# Minibinder substitutions against FAM92A1

The target was Family with sequence similarity 92 member A1 (FAM92A1) from Percomorphaceae, and the sequence used may represent one domain of the protein. The site lay on helices and took in two stretches of the chain, one including tyrosine and several charged residues, the other mixing charged groups with a run of nonpolar side chains.

Target sequence: MEQTVKHAEKYLGEICSLLASYTRKTAKLRDKADLLVAQLFDFSRTEDPEVQIGLRNLAEDLAMVQDYRQAQVERLETRVVSPLKAYGDVVKSKRADLKKFNTDLNRELKELQKVEKIRLRNPADRQSIAEVNAQKASNNAQRSIRQLEETITDFQRQKLEDIKRIFTDFITVEMLFHAKALEVYTRTYDNLETMNTQKDLEVQPMPMIQLITPETKIYQNR

Starting 64-residue minibinder: MPERYRLLPDGGLEPDFQEFREATDTMEPEAVRRVILKSLKNIPPHLRRRFFGEEFDRRLRRAP

Structure prediction before any mutation:
């Protein structure tokens, strides 16, 4: 019985550690993606018009996803990791309660053994103090067994309900983030698929002044 | 407050982003459903059909 609570405490502690690490890794992924976004913007500045627009759109969409990823990280901390840590304290408290009940039960069972020995030494005396004490000890032990069973049952019910809530919230945060990321990335895919790289490869006839990019046009209008 | 979040010119949050933050904060089933359905409906229709199939696209278009 106490081993059932110890088992749950061990697995929940390991799961909590893994979910905390998952959340930190998600934040590190966000940071790495921000570095990629910066490089895509820098690269786009040196490219011809079609590739420049395509790379800027890609970088903007990636940055948008990282805003949603930051919100995901925040909600994983508040809805999943923090509540799971707090639940670890609840499990420790329940384990202490079960240990106390078990100690009390063991004391009552030893009392019953003593009283039964005395009763067996006096088999013809049903009205003796030994018979009364044996009945009292049996009643106490039965009550304590029922209390222990109720305590174990309540712990299992609460455990299942709390696990369901925390993991439902975890999956819900994940579903919301990935649905939003899917929306953004399908737009990104569409933009990339329609990018016309052949247009950047073509040389167009134009006046010498018209070959100047917008950045260099200032030199002529001084 | 981080400067990462998308802001409108008046300093408010972009409405879809605000709705996402509120759904993840409250966990209200209707708010969660609304964000997910809107995101799926915002996938370009030709890509919904191409990657998920015509039946998926039809069911999604009919969802209230």
């Amino acid at each position: 019985m106490e081993q059932t609570v110890k088992h749950a405490e061990k697995y929940l502690g390991e799961i909590c550690s893994l979910l905390a690490s998952y959340t930190r890794k998600t934040a590190k992924l966000r940071d790495k993606a921000d570095l990629l976004v910066a490089q895509l913007f820098d690269f786009s500045r040196t490219e011809d018009p079609e590739v420049q627009i395509g790379l800027r759109n890609l970088a903007e969409d990636l940055a948008m996803v990282q805003d949603y990823r930051q919100a995901q990280v925040e909600r994983l901390e508040t809805r999943v990791v923090s509540p799971l840590k707090a639940y670890g304290d609840v499990v420790k408290s329940k384990r202490a309660d079960l240990k106390k009940f078990n100690t009390d039960l063991n004391r009552e069972l030893k009392e019953l053994q003593k009283v039964e020995k005395i009763r067996l030494r006096n088999p013809a005396d049903r009205q003796s103090i030994a018979e009364v004490n044996a009945q009292k000890a049996s009643n106490n032990a039965q009550r304590s067994i029922r209390q222990l069973e109720e305590t174990i049952t309540d712990f299992q019910r609460q455990k299942l309900e709390d696990i369901k809530r925390i993991f439902t919230d975890f999956i819900t945060v994940e579903m919301l983030f990935h649905a939003k990321a899917l929306e953004v990335y399908t737009r990104t895919y569409d933009n990339l698929e329609t990018m016309n790289t052949q247009k950047d490869l073509e040389v167009q006839p134009m006046p010498m002044i018209q070959l100047i990019t917008p950045e260099t046009k200032i030199y002529q209008n001084r | 407050m981080p400067e990462r979040y998308r802001l409108l010119p008046d300093g408010g949050l972009e409405p879809d982003f605000q709705e996402f933050r509120e759904a993840t904060d409250t966990m209200e089933p209707e708010a969660v459903r609304r964000v997910i359905l809107k995101s799926l409906k915002n996938i370009p229709p030709h890509l919904r059909r191409r990657f998920f199939g015509e039946e998926f696209d039809r069911r999604l278009r009919r969802a209230p």

All structures and binding effects described here came from computation rather than measurement. Each variant was made from the best design so far and compared with it, and every substitution was in the binder.

## Phe20→Ser

Phe20, in the binder's first helix, packed against the target's Tyr68, Ala71, Leu176, Phe177 and Lys180. Phe20→Ser was expected to lower affinity for the target. The variant could not be placed on the target with confidence, and it was dropped. The phenyl ring had bridged both stretches of the site, and a small, polar serine probably left that largely nonpolar space unfilled.

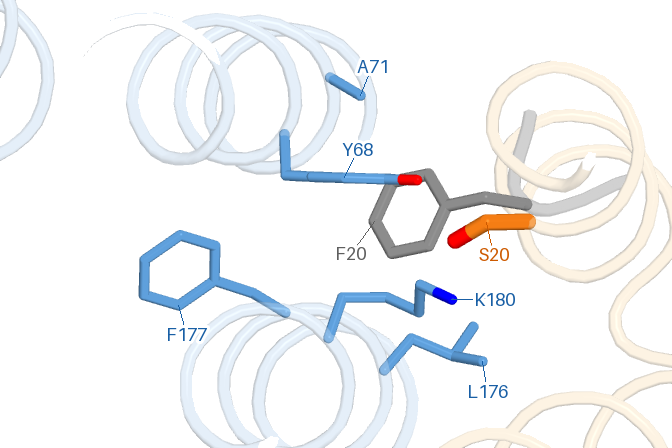
Phe20→Ser beside the target's Tyr68, Ala71, Leu176, Phe177 and Lys180, with the old side chain in gray, the new one in orange and target residues in blue. The close-ups each come from a single predicted structure, whose polar contacts are dashed; a bond that most other predictions lack is treated as absent in the text.

## Asn42→Glu

Asn42, in the binder's second helix, lay against the target's Glu183 and formed a hydrogen bond with it. After Asn42→Glu, the binder was predicted to bind more loosely, so asparagine stayed. Glu42 still touched Glu183, but the hydrogen bond was gone, as was one between the binder's Arg50 and the target's Tyr189. An amide can donate a hydrogen bond to a carboxylate, whereas a second carboxylate repels it, which likely explained the loss.

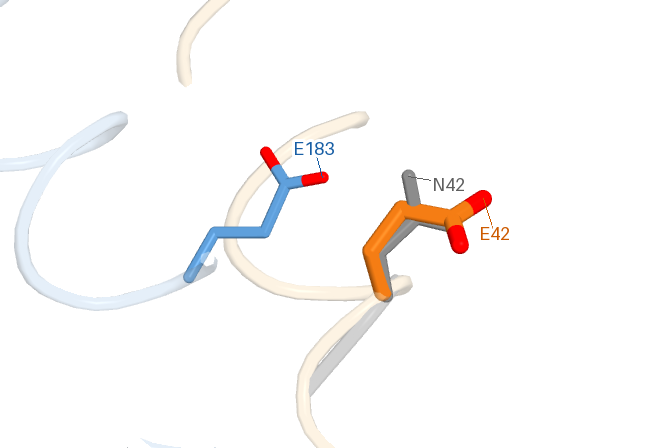
Asn42→Glu beside the target's Glu183.

## Leu40→Lys

Leu40, also in the second helix, only grazed the target's Leu182. Under Leu40→Lys, modelled binding was essentially unaffected, and the substitution was not adopted. Lys40 made no lasting contact with the target. Nearby, the binder's Val35 gained packing against Lys180, while its Ser39 lost packing against Glu183. The position seemed peripheral enough to accept a flexible, charged side chain.

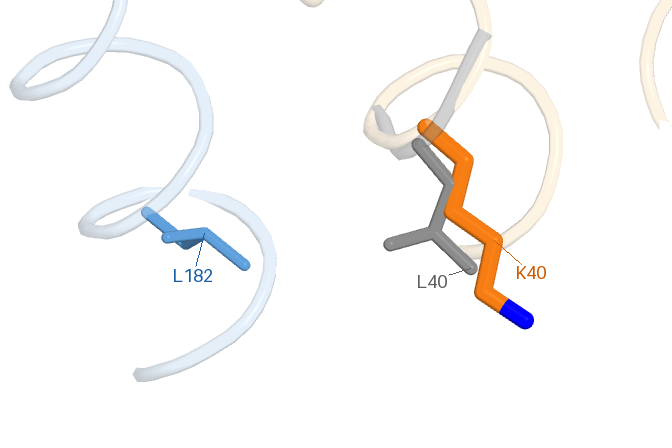
Leu40→Lys with the target's Leu182.

## Phe51→Tyr

Phe51, in the binder's third helix, rested on the target's Tyr189. Phe51→Tyr was a predicted setback and was discarded. No reliable bound arrangement emerged. Tyrosine adds only a hydroxyl to the ring, so the position may have lacked room or a hydrogen-bonding partner for that group, either at the interface or within the binder itself.

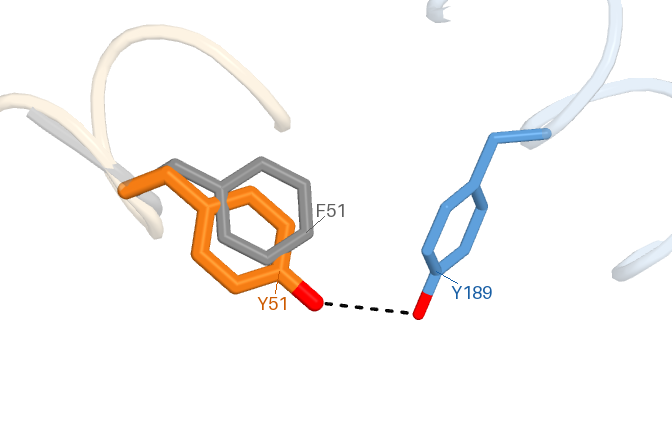
Phe51→Tyr beside the target's Tyr189.

## Ile36→Met

Ile36, in the second helix, packed against the target's Met175 and Leu176. With Ile36→Met in place, the binder was expected to bind about the same, and isoleucine was retained. Met36 kept those contacts and reached Ala179, and the binder's Arg6 picked up the target's Ala63. However, the binder's Arg4 and Arg21 lost their salt bridges to Asp34 and Glu74, respectively, and its Ser39 stopped packing on Glu183. This nonpolar patch apparently accepted either hydrophobic shape.

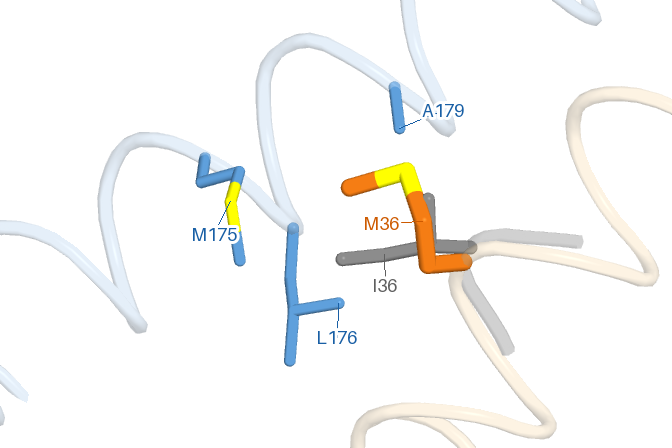
Ile36→Met with the target's Met175, Leu176 and Ala179.

## Phe20→Ile

This variant returned to Phe20, whose ring sat among the target's Tyr68, Ala71, Leu176, Phe177 and Lys180. Phe20→Ile left the design a weaker binder in the prediction and was set aside. As with serine, the model found no convincing placement. Hydrophobic character alone therefore seemed insufficient. Both replacements lacked the reach and flat face of the ring, which probably suited the target's neighbouring aromatic residues.

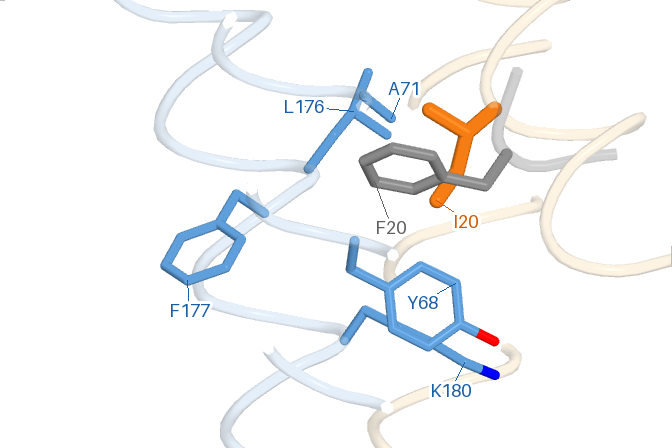
Phe20→Ile among the target's Tyr68, Ala71, Leu176, Phe177 and Lys180.

## Asp16→Glu

Asp16, in the first helix, formed a salt bridge with the target's Lys180 while lying near the like-charged Glu183. Asp16→Glu was expected to leave affinity intact, and it was not carried forward. Glu16 had the same attractive and repulsive neighbours, so lengthening the side chain probably did little to their balance. A few contacts elsewhere lapsed, including the salt bridge from the binder's Arg21 to the target's Glu74.

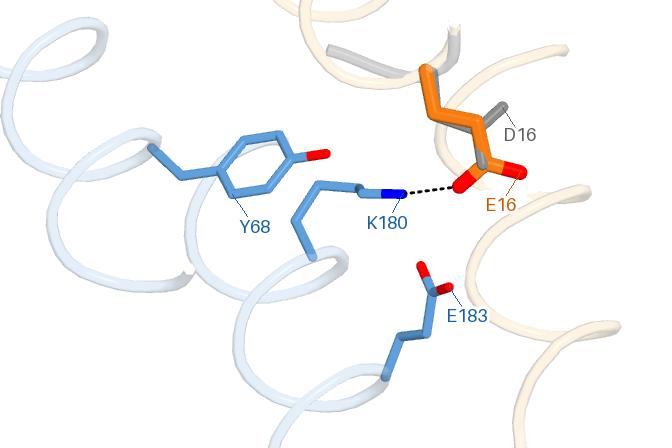
Asp16→Glu near the target's Tyr68, Lys180 and Glu183.

## Phe52→Glu

Phe52, in the third helix, made only glancing contact with the target's Leu182. After Phe52→Glu, the binder was predicted to bind more loosely, and phenylalanine stayed. The variant had no dependable position on the target. So slight an original contact did not explain this. One possibility was that the ring supported the binder's own hydrophobic core, where a carboxylate would be costly.

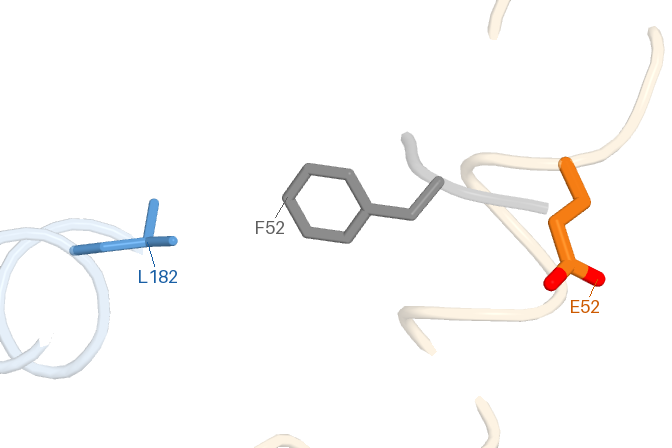
Phe52→Glu with the target's Leu182, the variant laid onto the earlier design's pose.

## Leu40→Ile + Leu47→Lys + Phe51→Lys

Leu40 brushed the target's Leu182. In the third helix, Leu47 packed against the target's Thr186, Tyr189 and Asp190, and Phe51 against Tyr189. Under Leu40→Ile + Leu47→Lys + Phe51→Lys, computed binding was worse, and none of the three was kept. The complex could not be modelled with confidence.

Replacing the nonpolar cover over Tyr189 with charged groups was a plausible cause, even with the target's acidic Asp190 and Glu193 nearby. That reading agreed with the earlier sensitivity of position 51, but no single substitution could be blamed.

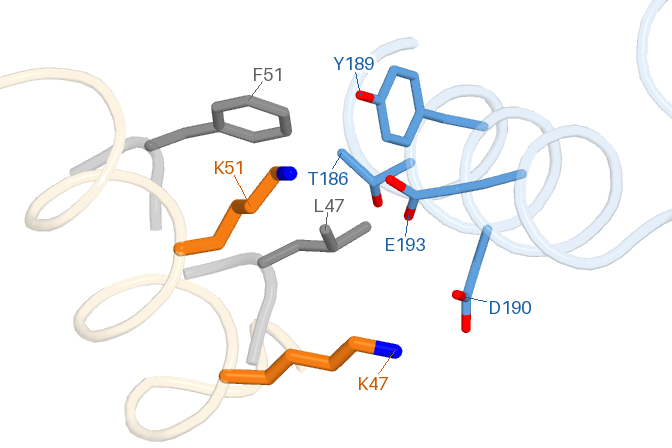
Leu47→Lys and Phe51→Lys near the target's Thr186, Tyr189, Asp190 and Glu193, the variant laid onto the earlier design's pose.

## Pro44→Asp

Pro44, in the loop leading into the third helix, lay against the target's Thr186. Pro44→Asp was a wash for predicted binding and was not adopted. Asp44 gave up that packing and sat close to the target's like-charged Asp190. Meanwhile, the binder's Arg6, Ile43 and Phe52 gained packing against Asp67, Glu183 and Leu182, respectively, and its Tyr5 lost contact with Gln70 and Glu74. The gains may have offset the losses, and the proline's own contact appeared dispensable.

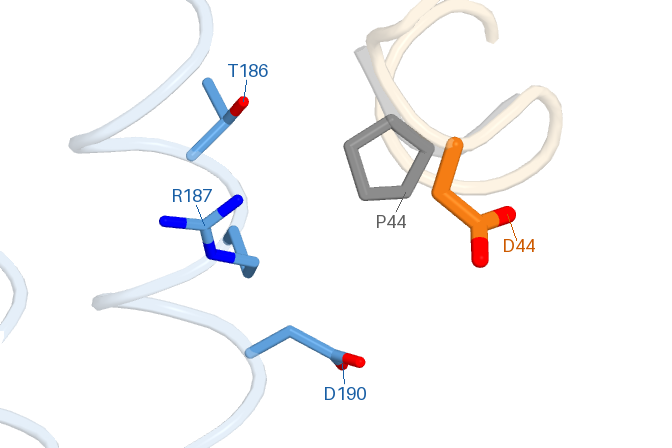
Pro44→Asp near the target's Thr186, Arg187 and Asp190.

## Thr24→Met

Thr24, in the first helix, formed a hydrogen bond with the target's Arg75 and packed against Arg75 and Leu176. With Thr24→Met in place, the binder was predicted to bind better, and this variant became the best design so far.

Met24 gave up the hydrogen bond but kept the packing and extended it to the target's Gln72 and Val173. The binder's Ala23 also settled against Leu176, and its Asp25 formed a salt bridge with Arg75. The binder's Arg6 lost its salt bridge to Asp67, while its Arg21 lost both the salt bridge to Glu74 and a backbone hydrogen bond to Arg75. The long, flexible methionine probably filled the space between the target's helices well enough to outweigh these polar losses.

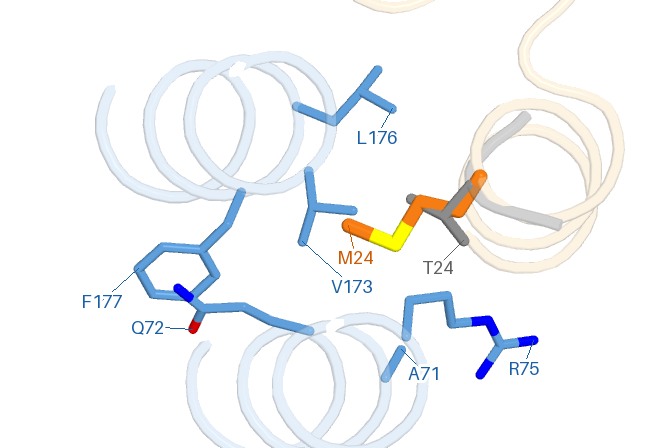
Thr24→Met among the target's Ala71, Gln72, Arg75, Val173, Leu176 and Phe177.

## Arg21→Leu

In the design carrying Met24, the first helix's Arg21 sat near the target's positively charged Arg75 and no longer paired with Glu74. Arg21→Leu left the design a much stronger binder in the prediction, and it was carried forward.

Leu21 made only light contact with the target's Ala71 and Arg75. The binder's Arg6 regained its salt bridge with Asp67, and its Phe17 lost contact with Ala71. With so little new packing, the large gain probably came from removing an uncompensated repulsion, although leucine may also have steadied the helix.

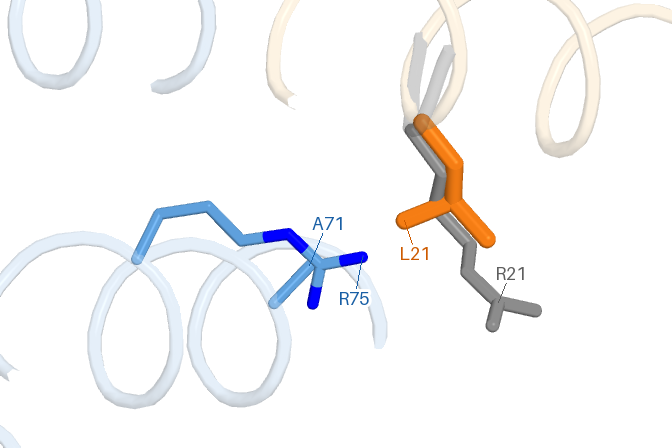
Arg21→Leu beside the target's Ala71 and Arg75.

## Glu14→Asp + Glu28→Asp + Arg59→Glu

The binder's Glu14 and Glu28 lay in loops and its Arg59 in the fourth helix, and none had a persistent contact with the target. Glu14→Asp + Glu28→Asp + Arg59→Glu was expected to raise affinity, and all three joined Met24 and Leu21 in the best design so far.

The new residues also stayed clear of the target, and the binder's Arg6 lost its salt bridge to Asp67, so the contacts did not account for the gain. Altered loop preferences or a more negative overall charge could have contributed, but the substitutions were never tested separately.

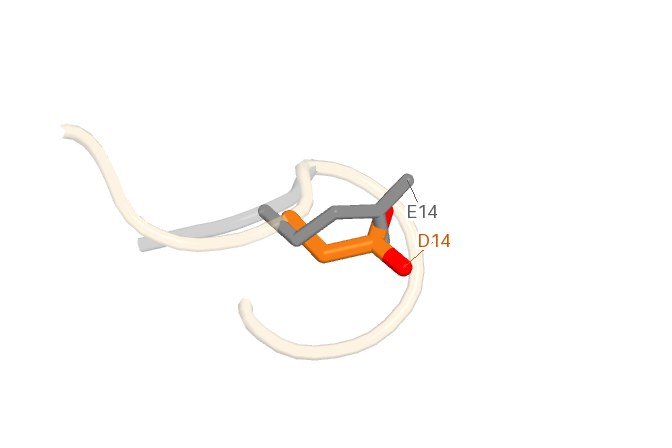
Glu14→Asp, with no target residue close enough to be drawn.

## Phe17→Met

Phe17, in the first helix, now packed against the target's Asp67 and Tyr68. After Phe17→Met, the binder was predicted to bind as before, and phenylalanine was retained. Met17 touched the same residues, while the binder's Arg4 and Tyr5 gained packing against the target's Arg30 and Ala71, respectively. A long nonpolar side chain seemed sufficient here, with no need for a ring.

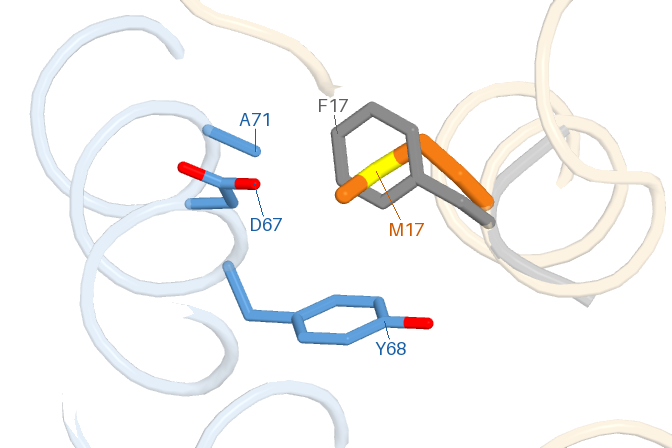
Phe17→Met beside the target's Asp67, Tyr68 and Ala71.

## Pro9→Glu

Pro9, in the loop near the binder's N-terminus, had no regular contact with the target. Under Pro9→Glu, modelled binding was essentially unchanged, so proline stayed. Glu9 found no steady partner either, and its charge was probably left facing solvent.

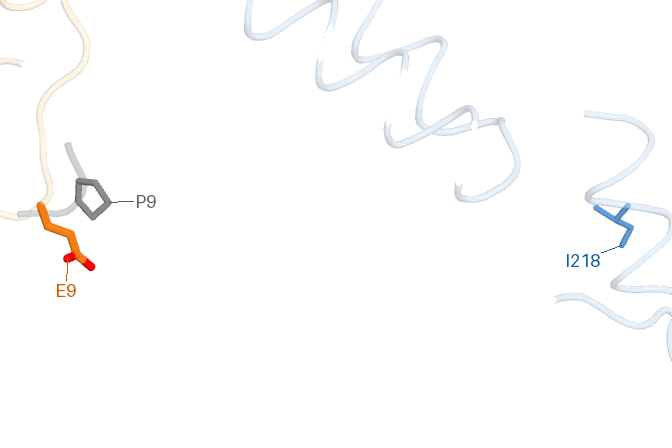
Pro9→Glu with the target's Ile218.

## Pro9→Trp

The same loop proline, which did not engage the target, was next exchanged for a large aromatic residue. Pro9→Trp was a wash in the prediction and was not kept. Trp9 made no lasting contact, though the binder's nearby Leu7 gained packing against the target's Met64 and a backbone hydrogen bond with Asp67. Neither charge nor bulk seemed to matter much at this position, presumably because it lay outside the interface.

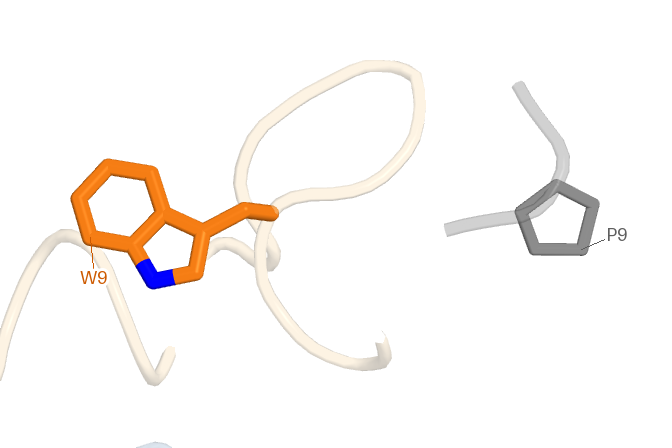
Pro9→Trp, with the old binder laid onto the new pose and no target residue close enough to be drawn.

## Pro44→Gly

Pro44 still rested on the target's Thr186, just ahead of the third helix. With Pro44→Gly in place, the binder was expected to bind worse, and the variant was dropped. Gly44 had no steady target contact, and the binder's His46 lost its hydrogen bond to Asp190. Aspartate had also given up the Thr186 packing without a net cost, so glycine's flexibility was the likelier cause. Proline restricts the backbone and aspartate can cap a helix, whereas glycine may have loosened this junction.

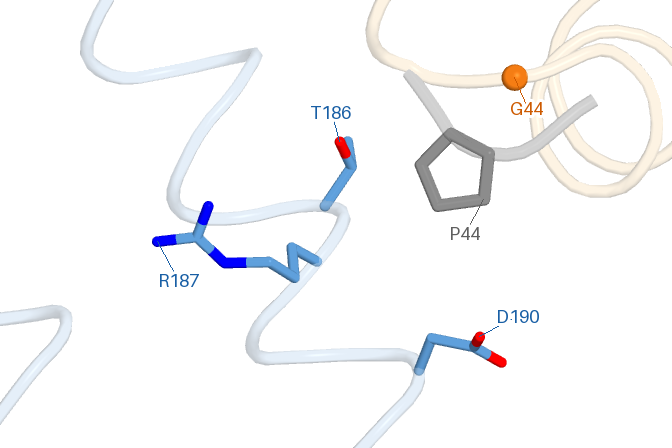
Pro44→Gly near the target's Thr186, Arg187 and Asp190.

## The overall best design

The best design carried Glu14→Asp + Arg21→Leu + Thr24→Met + Glu28→Asp + Arg59→Glu. It was predicted to bind far better than the starting design, and its interface was modelled with confidence.

Final sequence: MPERYRLLPDGGLDPDFQEFLEAMDTMDPEAVRRVILKSLKNIPPHLRRRFFGEEFDRELRRAP

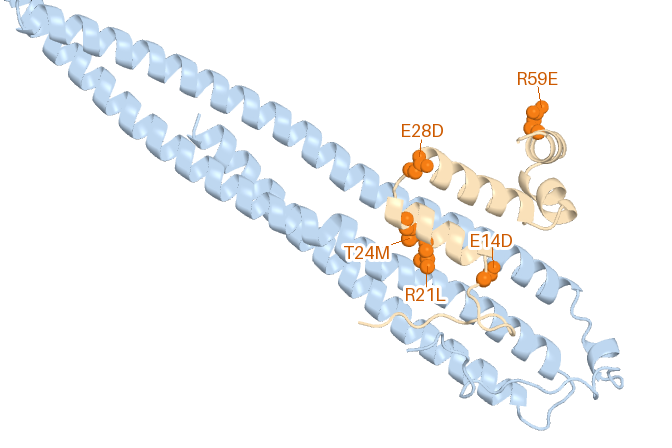
The whole final complex, with the target in pale blue, the binder in pale orange and side chains that differ from the start as orange spheres.

## What the predictions favored

The predictions favored nonpolar packing centred on the target's Leu176. The binder's Phe20 anchored it against Tyr68, Leu176, Phe177 and Lys180, and neither serine nor isoleucine could stand in for the ring. Position 24 did better with a long hydrophobic side chain reaching Val173, while positions 17 and 36 accepted methionine. The binder's Met27, Val32 and Val35 extended this surface but were not varied.

Around the target's Tyr189, the predictions favored keeping the binder's Leu47 and Phe51, the latter without even an added hydroxyl. They also favored keeping Phe52 despite its slight contact, and proline or aspartate over glycine at position 44.

At the polar edges, the preferred residues were an uncharged one at position 21, beside the target's Arg75, and a neutral hydrogen-bond donor at position 42, facing Glu183. Like charges at those two positions were best avoided, whereas binder positions 9 and 40 tolerated a charge. Asp14, Asp28 and Glu59, away from the interface, were favored only as a set.